# Mutations in a minibinder against an Atribacterota PadR-domain protein

The starting design is a 63-residue minibinder that lays two helices against its target, a transcription regulator PadR N-terminal domain-containing protein from Atribacterota.

Target sequence: MTNTVQNFPSGRPGVQRILEPILLLFLTEKPSYGYELLERIRNVIPGWEEPDVGALYRFLRRLEKEQLLISNWSVEKIGPARRVYHITECGKKYLQLWMERLEKNRQLIDSILDHYKKIDISKTPKN

Starting design: SDEMIIAEKEARYNRLADKAERMEASGLYSPEELREIKRQVEAALEELAQFIFEVRERRRAQQ

Predicted starting complex, target first:
Amino acid sequence: MTNTVQNFPSGRPGVQRILEPILLLFLTEKPSYGYELLERIRNVIPGWEEPDVGALYRFLRRLEKEQLLISNWSVEKIGPARRVYHITECGKKYLQLWMERLEKNRQLIDSILDHYKKIDISKTPKN
Amino acid sequence: SDEMIIAEKEARYNRLADKAERMEASGLYSPEELREIKRQVEAALEELAQFIFEVRERRRAQQ
């Protein structure tokens, strides 16, 4: 289908791809409704231009359909009820697997960057 | 308030999305009816997202 070539290194393209485990991570910390999650993520991940709001809400519903989350409508003293999401035990297991994969990717990236730093590009062969 | 409007738009989106899921799971609705409710869900999400964006832009401009 689509490949990852369009995710070139700006400061932010990779953040969209990790939104799903980020949602699970913050819900492990405490239950939240969608807008609260948006604000929590924004405050913790500086330099992220903006979470894609539509993607966040679509991911929340998909994660619930996959039984990684559950939700309830809460009663609010003022205003409409909120849909509050809670991570399940299956969701915590899925998050753990994601974090293990992310650590392996971090190690690969570090190795590539460390190798690059040893190369003096000004002295490499010219054609 | 901005937060109250966001809460209202969020609740509307979620209720429509719940409705669309129930309609699809029931098997009782035509493809045309399913397309229509899904269009309403997407429109509600777009309204919510746009309002959140506008609130943020207004607050940035005031600083």
């Amino acid at each position: 289908m689509t490949n990852t070539v369009q995710n070139f290194p700006s400061g932010r393209p990779g953040v969209q791809r990790i939104l799903e485990p980020i949602l699970l991570l913050f819900l492990t910390e405490k239950p939240s409704y969608g807008y609260e999650l948006l604000e929590r993520i924004r405050n913790v991940i500086p330099g992220w231009e903006e979470p894609d709001v539509g993607a966040l809400y679509r991911f929340l519903r998909r994660l619930e359909k996959e039984q990684l989350l559950i939700s309830n409508w809460s009663v609010e003293k003022i205003g409409p009820a909120r849909r509050v999401y809670h991570i399940t035990e299956c969701g915590k297991k899925y998050l753990q697997l994601w974090m293990e994969r992310l650590e392996k990717n971090r190690q690969l990236i570090d190795s590539i960057l460390d190798h690059y730093k040893k190369i003096d590009i000004s002295k490499t062969p010219k054609n | 308030s901005d937060e109250m409007i966001i809460a209202e738009k969020e609740a509307r989106y979620n209720r429509l999305a719940d409705k669309a899921e129930r309609m699809e799971a029931s098997g009782l609705y035509s493809p045309e009816e399913l397309r229509e409710i899904k269009r309403q869900v997407e429109a509600a999400l777009e309204e919510l997202a746009q309002f959140i964006f506008e609130v943020r832009e207004r607050r940035r401009a005031q600083q």

The binder's first helix runs past target P80, Y35, Y57, W73 and R61. Its second helix lies along target R58, G54 and V53 and reaches R42 and E50. All structures and binding effects here are model predictions, and experiments might show something different.

## A to D at position 17

Binder A17, in the first helix, rests against target R61. Computationally, the candidate with D here binds more favorably than the starting design, and it becomes the best design so far.

D17 forms a salt bridge with target R61, a charge pairing that alanine cannot offer and the likely source of the gain. Binder Y13 and N14 let go of that arginine, while N14 and D18 gain hydrogen bonds to target R83 and W73, respectively.

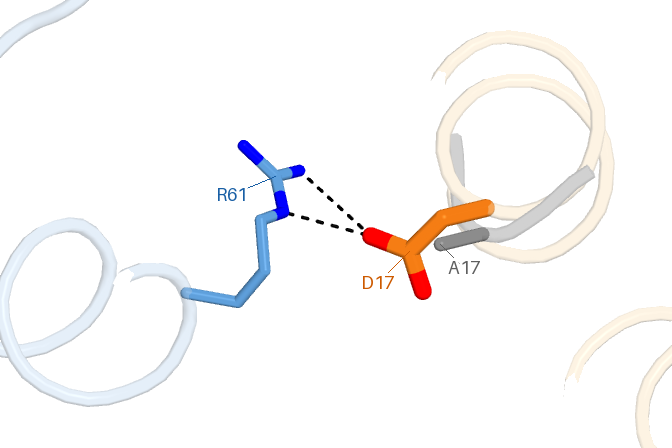
A to D at position 17 beside target R61, with the old side chain gray, the new one orange and target residues blue. In every panel, a dashed line is a polar contact in that particular model; the text counts only contacts that most of the models share.

## E to W at position 10 and R to I at position 56

Binder E10, in the first helix, hydrogen-bonds to target Y57 and the backbone of target G34 and Y35. Binder R56, in the second, lies against target L38 and R42 and forms salt bridges with target E39 and E50. The pair is predicted to be strongly destabilizing for binding and is dropped.

The model cannot place this candidate reliably. Both mutations replace a charged group with a hydrophobic one, so lost polar contacts at either site could be responsible.

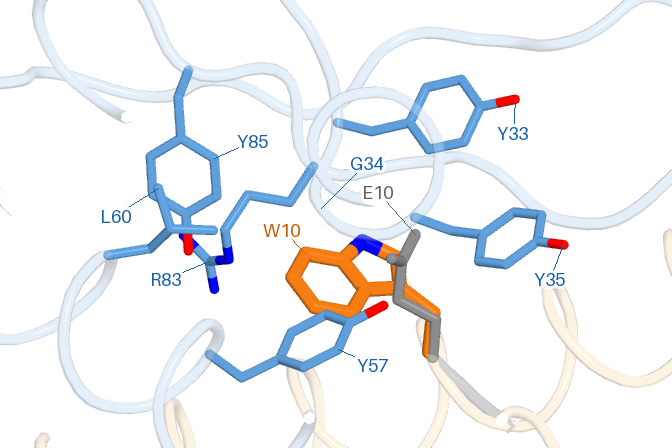
E to W at position 10, overlaid on the earlier pose near target G34, Y35 and Y57.

## E to D at position 3, R to E at position 15 and L to V at position 45

In the binder's first helix, E3 grazes target R82 and R15 leans on target W73. Binder L45, in the second helix, covers target G54, Y57 and R58. Predicted binding decreases, and the candidate is set aside.

Binder D3 remains marginal and E15 still meets target W73, but V45 reaches only target Y57. The shorter valine is a plausible cause, though it is not tested alone.

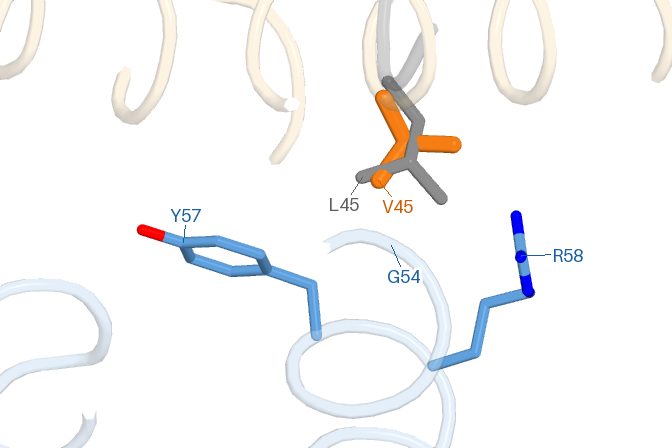
L to V at position 45, with target G54, Y57 and R58.

## A to W at position 7, E to N at position 10 and I to M at position 52

Binder A7 sits against target P80, E10 bonds to target Y57 and the G34–Y35 backbone, and I52 contacts target Y35, L38 and V53. This candidate is a far weaker predicted hit than the best design so far and is discarded.

No dependable binding arrangement emerges. Tryptophan may crowd the target's P80 loop, and asparagine lacks glutamate's reach and charge, but the effects cannot be separated.

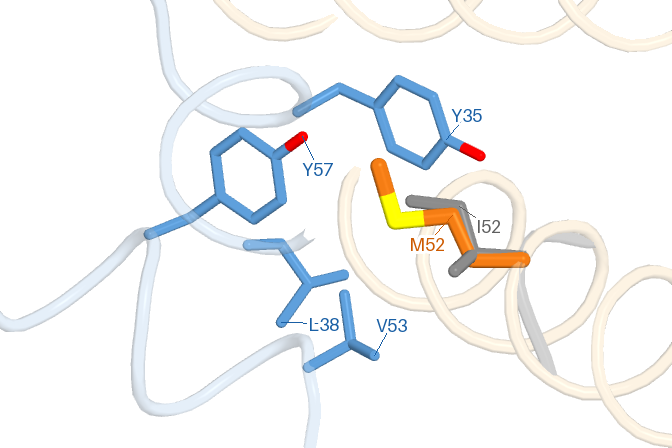
I to M at position 52, overlaid on the earlier pose near target Y35, L38 and V53.

## A to L at position 11, E to D at position 42 and I to T at position 52

Binder A11, in the first helix, touches target P80. In the second helix, E42 forms a salt bridge with target R58, and I52 meets target Y35, L38 and V53. In the model, this candidate binds more favorably than the best design so far, and all three mutations are carried forward.

Binder L11 spans target W73 and P80, while R15 and D18 lose their contacts with that tryptophan. Binder D42 has no lasting partner, and T52 keeps only target Y35. Leucine's added hydrophobic contact may outweigh these losses, although no candidate isolates it.

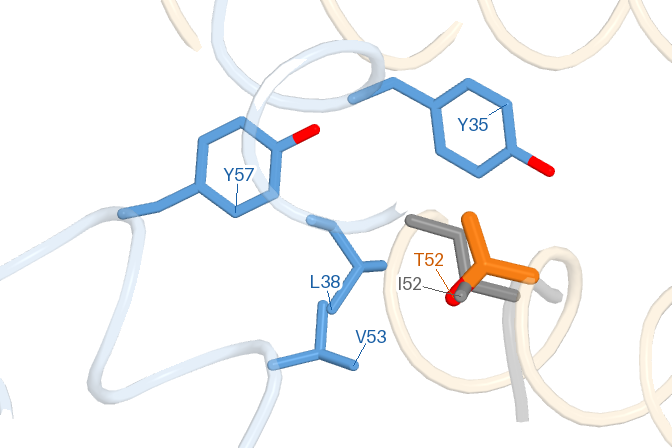
I to T at position 52, with target Y35, L38, V53 and Y57.

## E to M at position 3

Binder E3 only brushes target Y35 and R82. The mutation is predicted to be neutral for binding and is not kept.

M3 settles against target Y35, and binder R60 gains a salt bridge with target E50. Neither brings a clear benefit, perhaps because both lie at the edges of the interface.

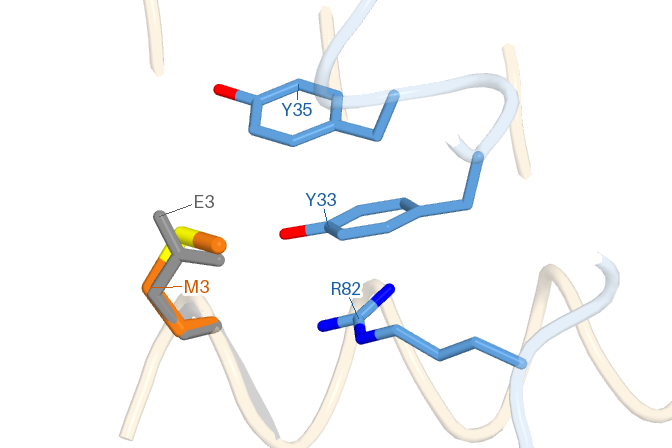
E to M at position 3, with target Y33, Y35 and R82.

## L to F at position 48

Binder L48, in the second helix, rests on target Y57. With phenylalanine, computed binding decreases, so leucine stays.

F48 reaches target Y35 and V53 as well as Y57, but binder E10 and E21 lose their salt bridges to target R82 and R61, respectively. The ring may shift the neighboring helix, gaining local contact at the expense of charge pairs.

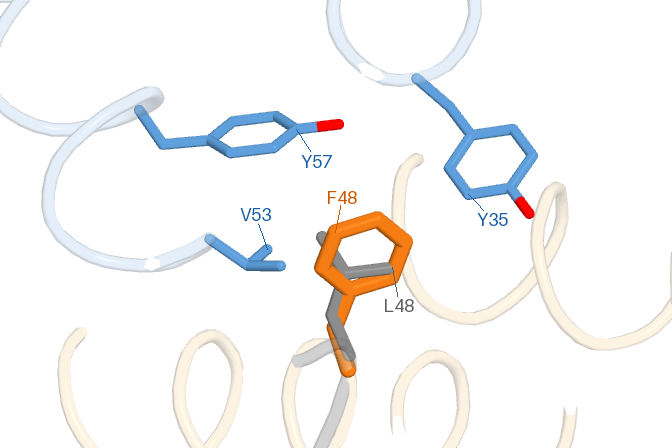
L to F at position 48, with target Y35, V53 and Y57.

## E to D at position 10, N to M at position 14 and L to W at position 48

Binder E10 bonds to target Y57 and the Y35 backbone and pairs with target R82. Binder N14 lies against target W73 and hydrogen-bonds to target R83, while L48 meets target Y57. The candidate is a much weaker predicted hit and is dropped.

Its position on the target is uncertain. Aspartate keeps the charge but may fall short of its partners, methionine gives up asparagine's hydrogen bond, and tryptophan is even bulkier than phenylalanine.

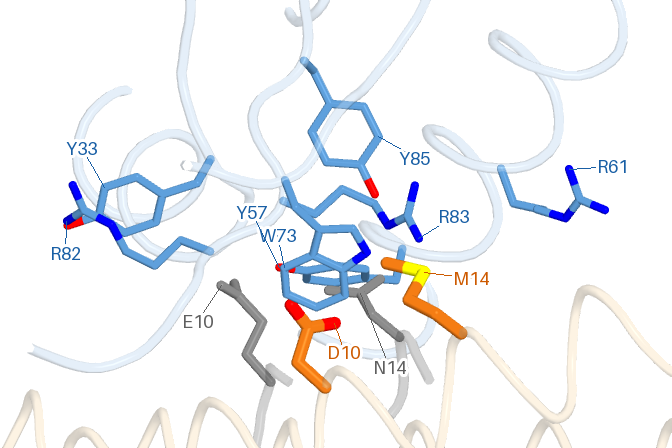
E to D at position 10 and N to M at position 14, with target Y57, W73, R82 and R83.

## E to D at position 3 and I to V at position 6

Binder E3 skims target Y35 and R82, and I6 leans on target Y35. Computationally, this candidate binds comparably to the best design so far, which is retained.

Both shorter side chains keep essentially the same contacts. This tolerance suggests that the earlier decline involving D3 comes from the mutations at binder position 15 or 45.

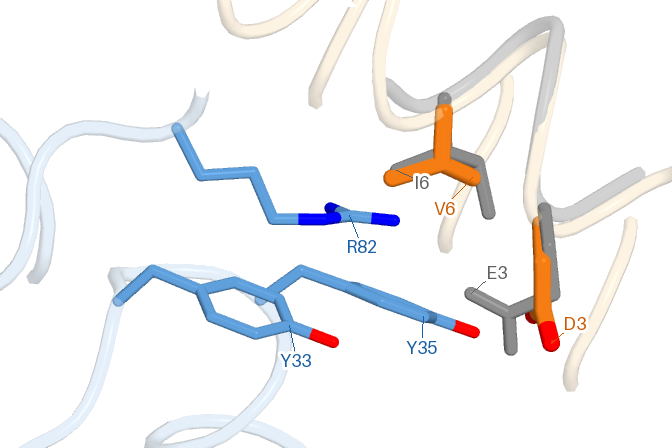
E to D at position 3 and I to V at position 6, with target Y33, Y35 and R82.

## E to M at position 10, L to Y at position 48 and R to T at position 59

Binder E10 links target Y35, Y57 and R82, and L48 also touches target Y57. Binder R59, late in the second helix, just reaches target Y35. The combination is predicted to destabilize binding severely and is not adopted.

The model finds no convincing placement. Methionine is similar to glutamate in length but cannot replace its carboxylate, and a ring at binder position 48 may add to the problem.

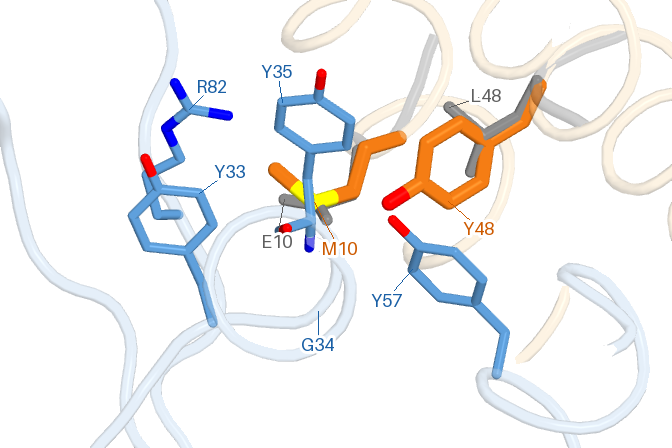
E to M at position 10 and L to Y at position 48, overlaid on the earlier pose near target Y35, Y57 and R82.

## Y to L at position 13 and L to H at position 48

Binder Y13 and L48 contact target Y57 from the first and second helices, respectively. Predicted binding falls sharply, and both original residues stay.

The complex is too uncertain to read contacts from. Changing both neighbors of target Y57 may disrupt the hydrophobic surface that receives its ring.

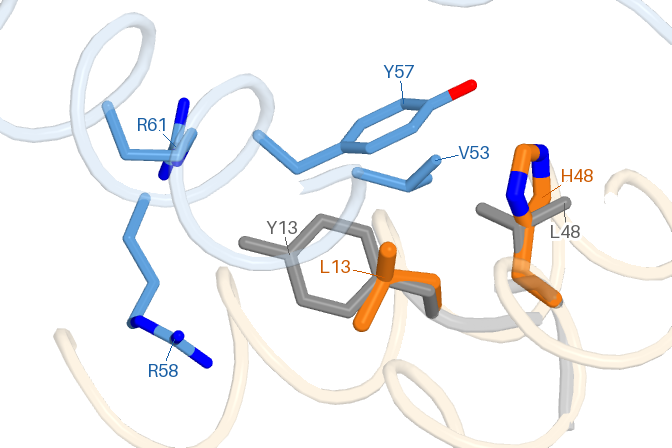
L to H at position 48 and Y to L at position 13, overlaid on the earlier pose near target V53, Y57 and R61.

## I to F at position 6, A to G at position 7 and Y to A at position 13

Along the binder's first helix, I6 meets target Y35, A7 meets target P80 and Y13 meets target Y57. The candidate is a far weaker predicted hit and is discarded.

Binder F6 reaches target G34 and Y35, but G7 and A13 scarcely reach their partners. Binder E3 and L48 gain contacts, while M4 and L45 lose some and E10 loses its bond to the target Y35 backbone. The smaller side chains probably leave gaps, and glycine may also weaken the helix.

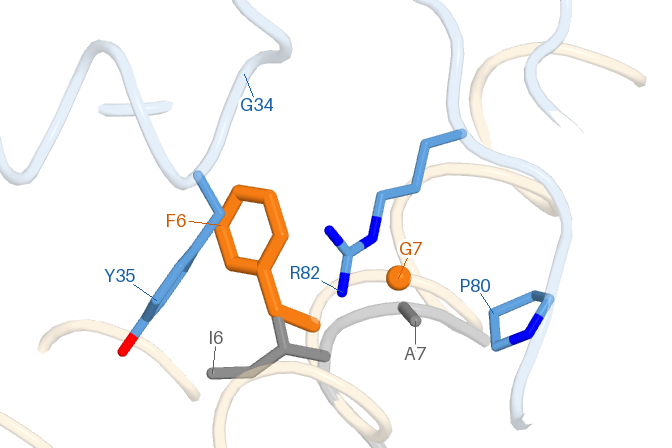
I to F at position 6 and A to G at position 7, with target G34, Y35 and P80.

## Y to H at position 13 and E to Y at position 21

Binder Y13 lies against target Y57. Farther along that helix, E21 forms a salt bridge with target R61 and touches target K65. The modelled binding is far less favorable than that of the best design so far, so neither mutation is kept.

No trustworthy complex results. Histidine offers a smaller, more polar ring, and tyrosine at binder position 21 removes a charge facing basic target residues. Either could matter.

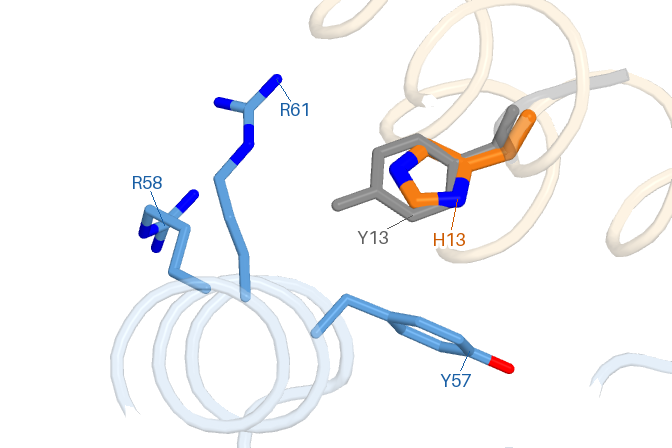
Y to H at position 13, with target Y57, R58 and R61.

## I to L at position 6, Y to L at position 13 and T to V at position 52

Binder I6 and T52 both touch target Y35, and Y13 touches target Y57. Together the mutations are predicted to be strongly destabilizing for binding, and they are dropped.

All three contacts survive, and binder V52 adds target V53. Binder D17 gains contact with target R61, while N14 loses its hydrogen bond to target R83. These small changes do not explain so large a decline, though the recurring loss of binder Y13 suggests that its ring matters.

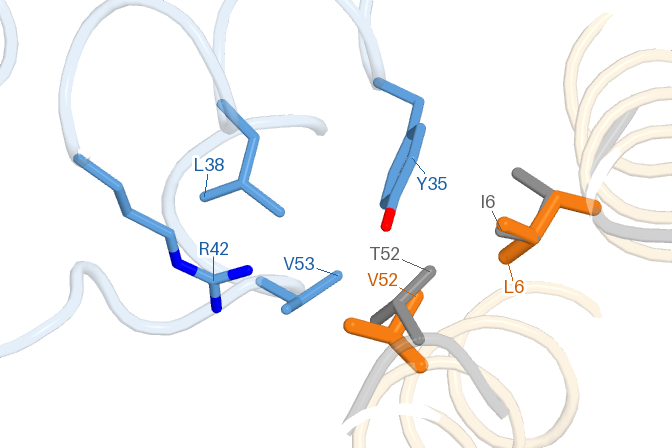
T to V at position 52 and I to L at position 6, with target Y35, L38 and V53.

## E to A at position 3 and E to R at position 10

Binder E3 has only faint contact with target Y35 and R82, whereas E10 bonds to target Y35, Y57 and R82. Computed binding drops steeply, and the candidate is set aside.

The binder moves to a different pose, with A3 free of the target and R10 meeting target Q67 and the E66 backbone. Since binder position 3 tolerates other substitutions, the likelier cause is a positive charge introduced beside target R82.

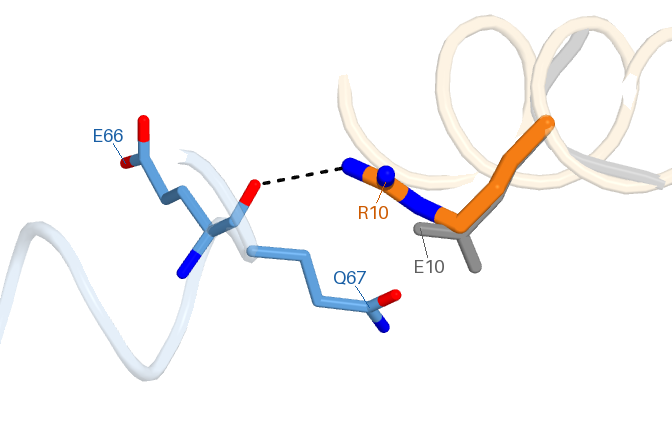
E to R at position 10, with the old binder overlaid on the new pose near target E66 and Q67.

## E to M at position 8, L to M at position 45 and R to H at position 60

Binder E8 rests on target P80, L45 covers target G54, Y57 and R58, and R60 has no consistent partner. This candidate is a much weaker predicted hit and is not retained.

Binder M8 keeps target P80, H60 remains unengaged, and M45 trades target R58 for V53. Valine at binder position 45 also loses that arginine, hinting that leucine's shape fits best, but the contacts leave the size of the decline unexplained.

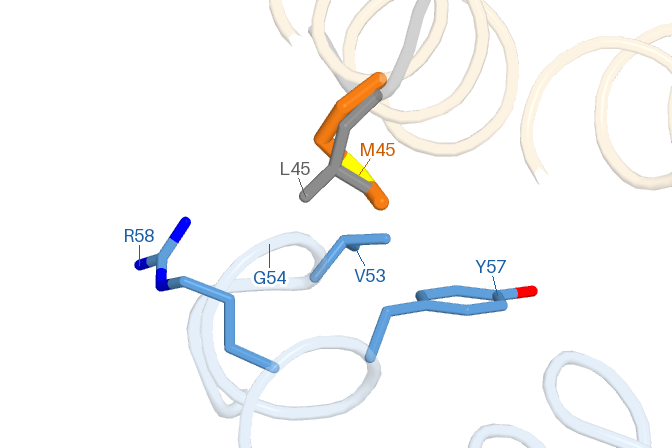
L to M at position 45, with target V53, G54, Y57 and R58.

## D to V at position 17 and R to W at position 56

Binder D17 forms a salt bridge with target R61, and R56 presses against target R42, which shares its positive charge. Computationally, this candidate binds more favorably than the best design so far and takes its place.

Binder W56 spreads across target L38, R42, E50, P51 and V53 and hydrogen-bonds to target E39. Binder T52 gains target V53, and R60 pairs with target E50. Binder V17 rests against target R61, which loses its salt bridges to positions 17 and 18. Filling a broad patch while removing charge repulsion plausibly explains the gain, though neither mutation is tested alone.

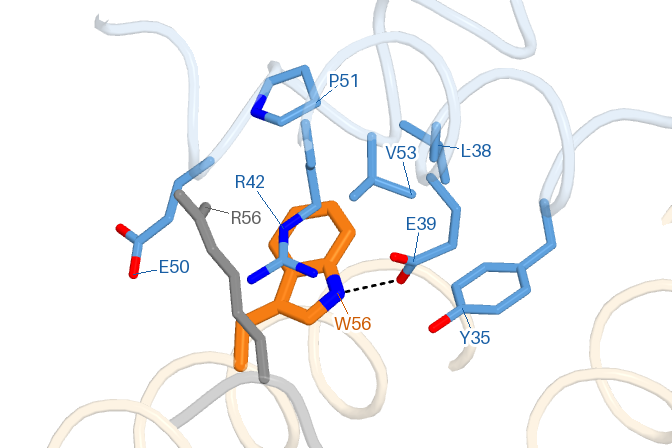
R to W at position 56, with target L38, E39, R42, E50, P51 and V53.

## F to R at position 53

Binder F53, in the second helix, makes glancing contact with target E50. The mutation is predicted to be neutral for binding and is not kept.

Arginine could in principle pair with that glutamate, but binder R53 forms no persistent contact, so this position probably contributes little.

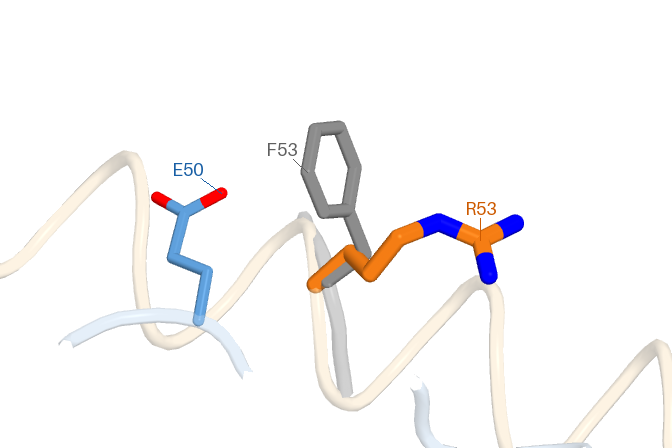
F to R at position 53, with target E50.

## The resulting design and what the predictions favor

The overall best design carries A to L at position 11, A to V at position 17, E to D at position 42, I to T at position 52 and R to W at position 56. It is predicted to bind far better than the start, with a confidently modelled interface.

Final design: SDEMIIAEKELRYNRLVDKAERMEASGLYSPEELREIKRQVDAALEELAQFTFEVWERRRAQQ

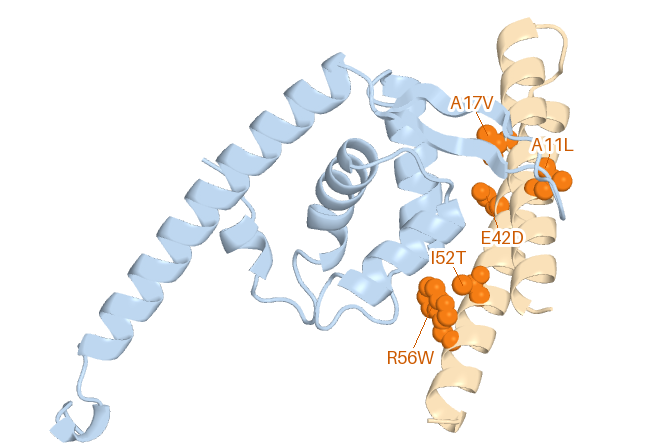
The whole final complex, with the target pale blue, the binder pale orange and side chains that differ from the start as orange spheres.

The predictions favor a glutamate at binder position 10, bonding to target Y35, Y57 and R82, with binder Y13, L45 and L48 gathered around target Y57. Every candidate altering one of these fares worse, although only position 48 is tested alone.

Around that core, the favored design places leucine at position 11 against target W73 and P80, and tryptophan at position 56 across the target's L38, R42 and V53 patch. It keeps alanine at position 7 beside target P80, and polar N14 and D18 facing target W73 and R83. Binder position 17 accommodates aspartate or valine beside target R61, while positions 3 and 53 appear permissive.

The changes to avoid, by these predictions, are removing, shortening or reversing the charged side chain at binder position 10, giving up the tyrosine at 13, replacing the leucine at 45 and putting a ring at 48.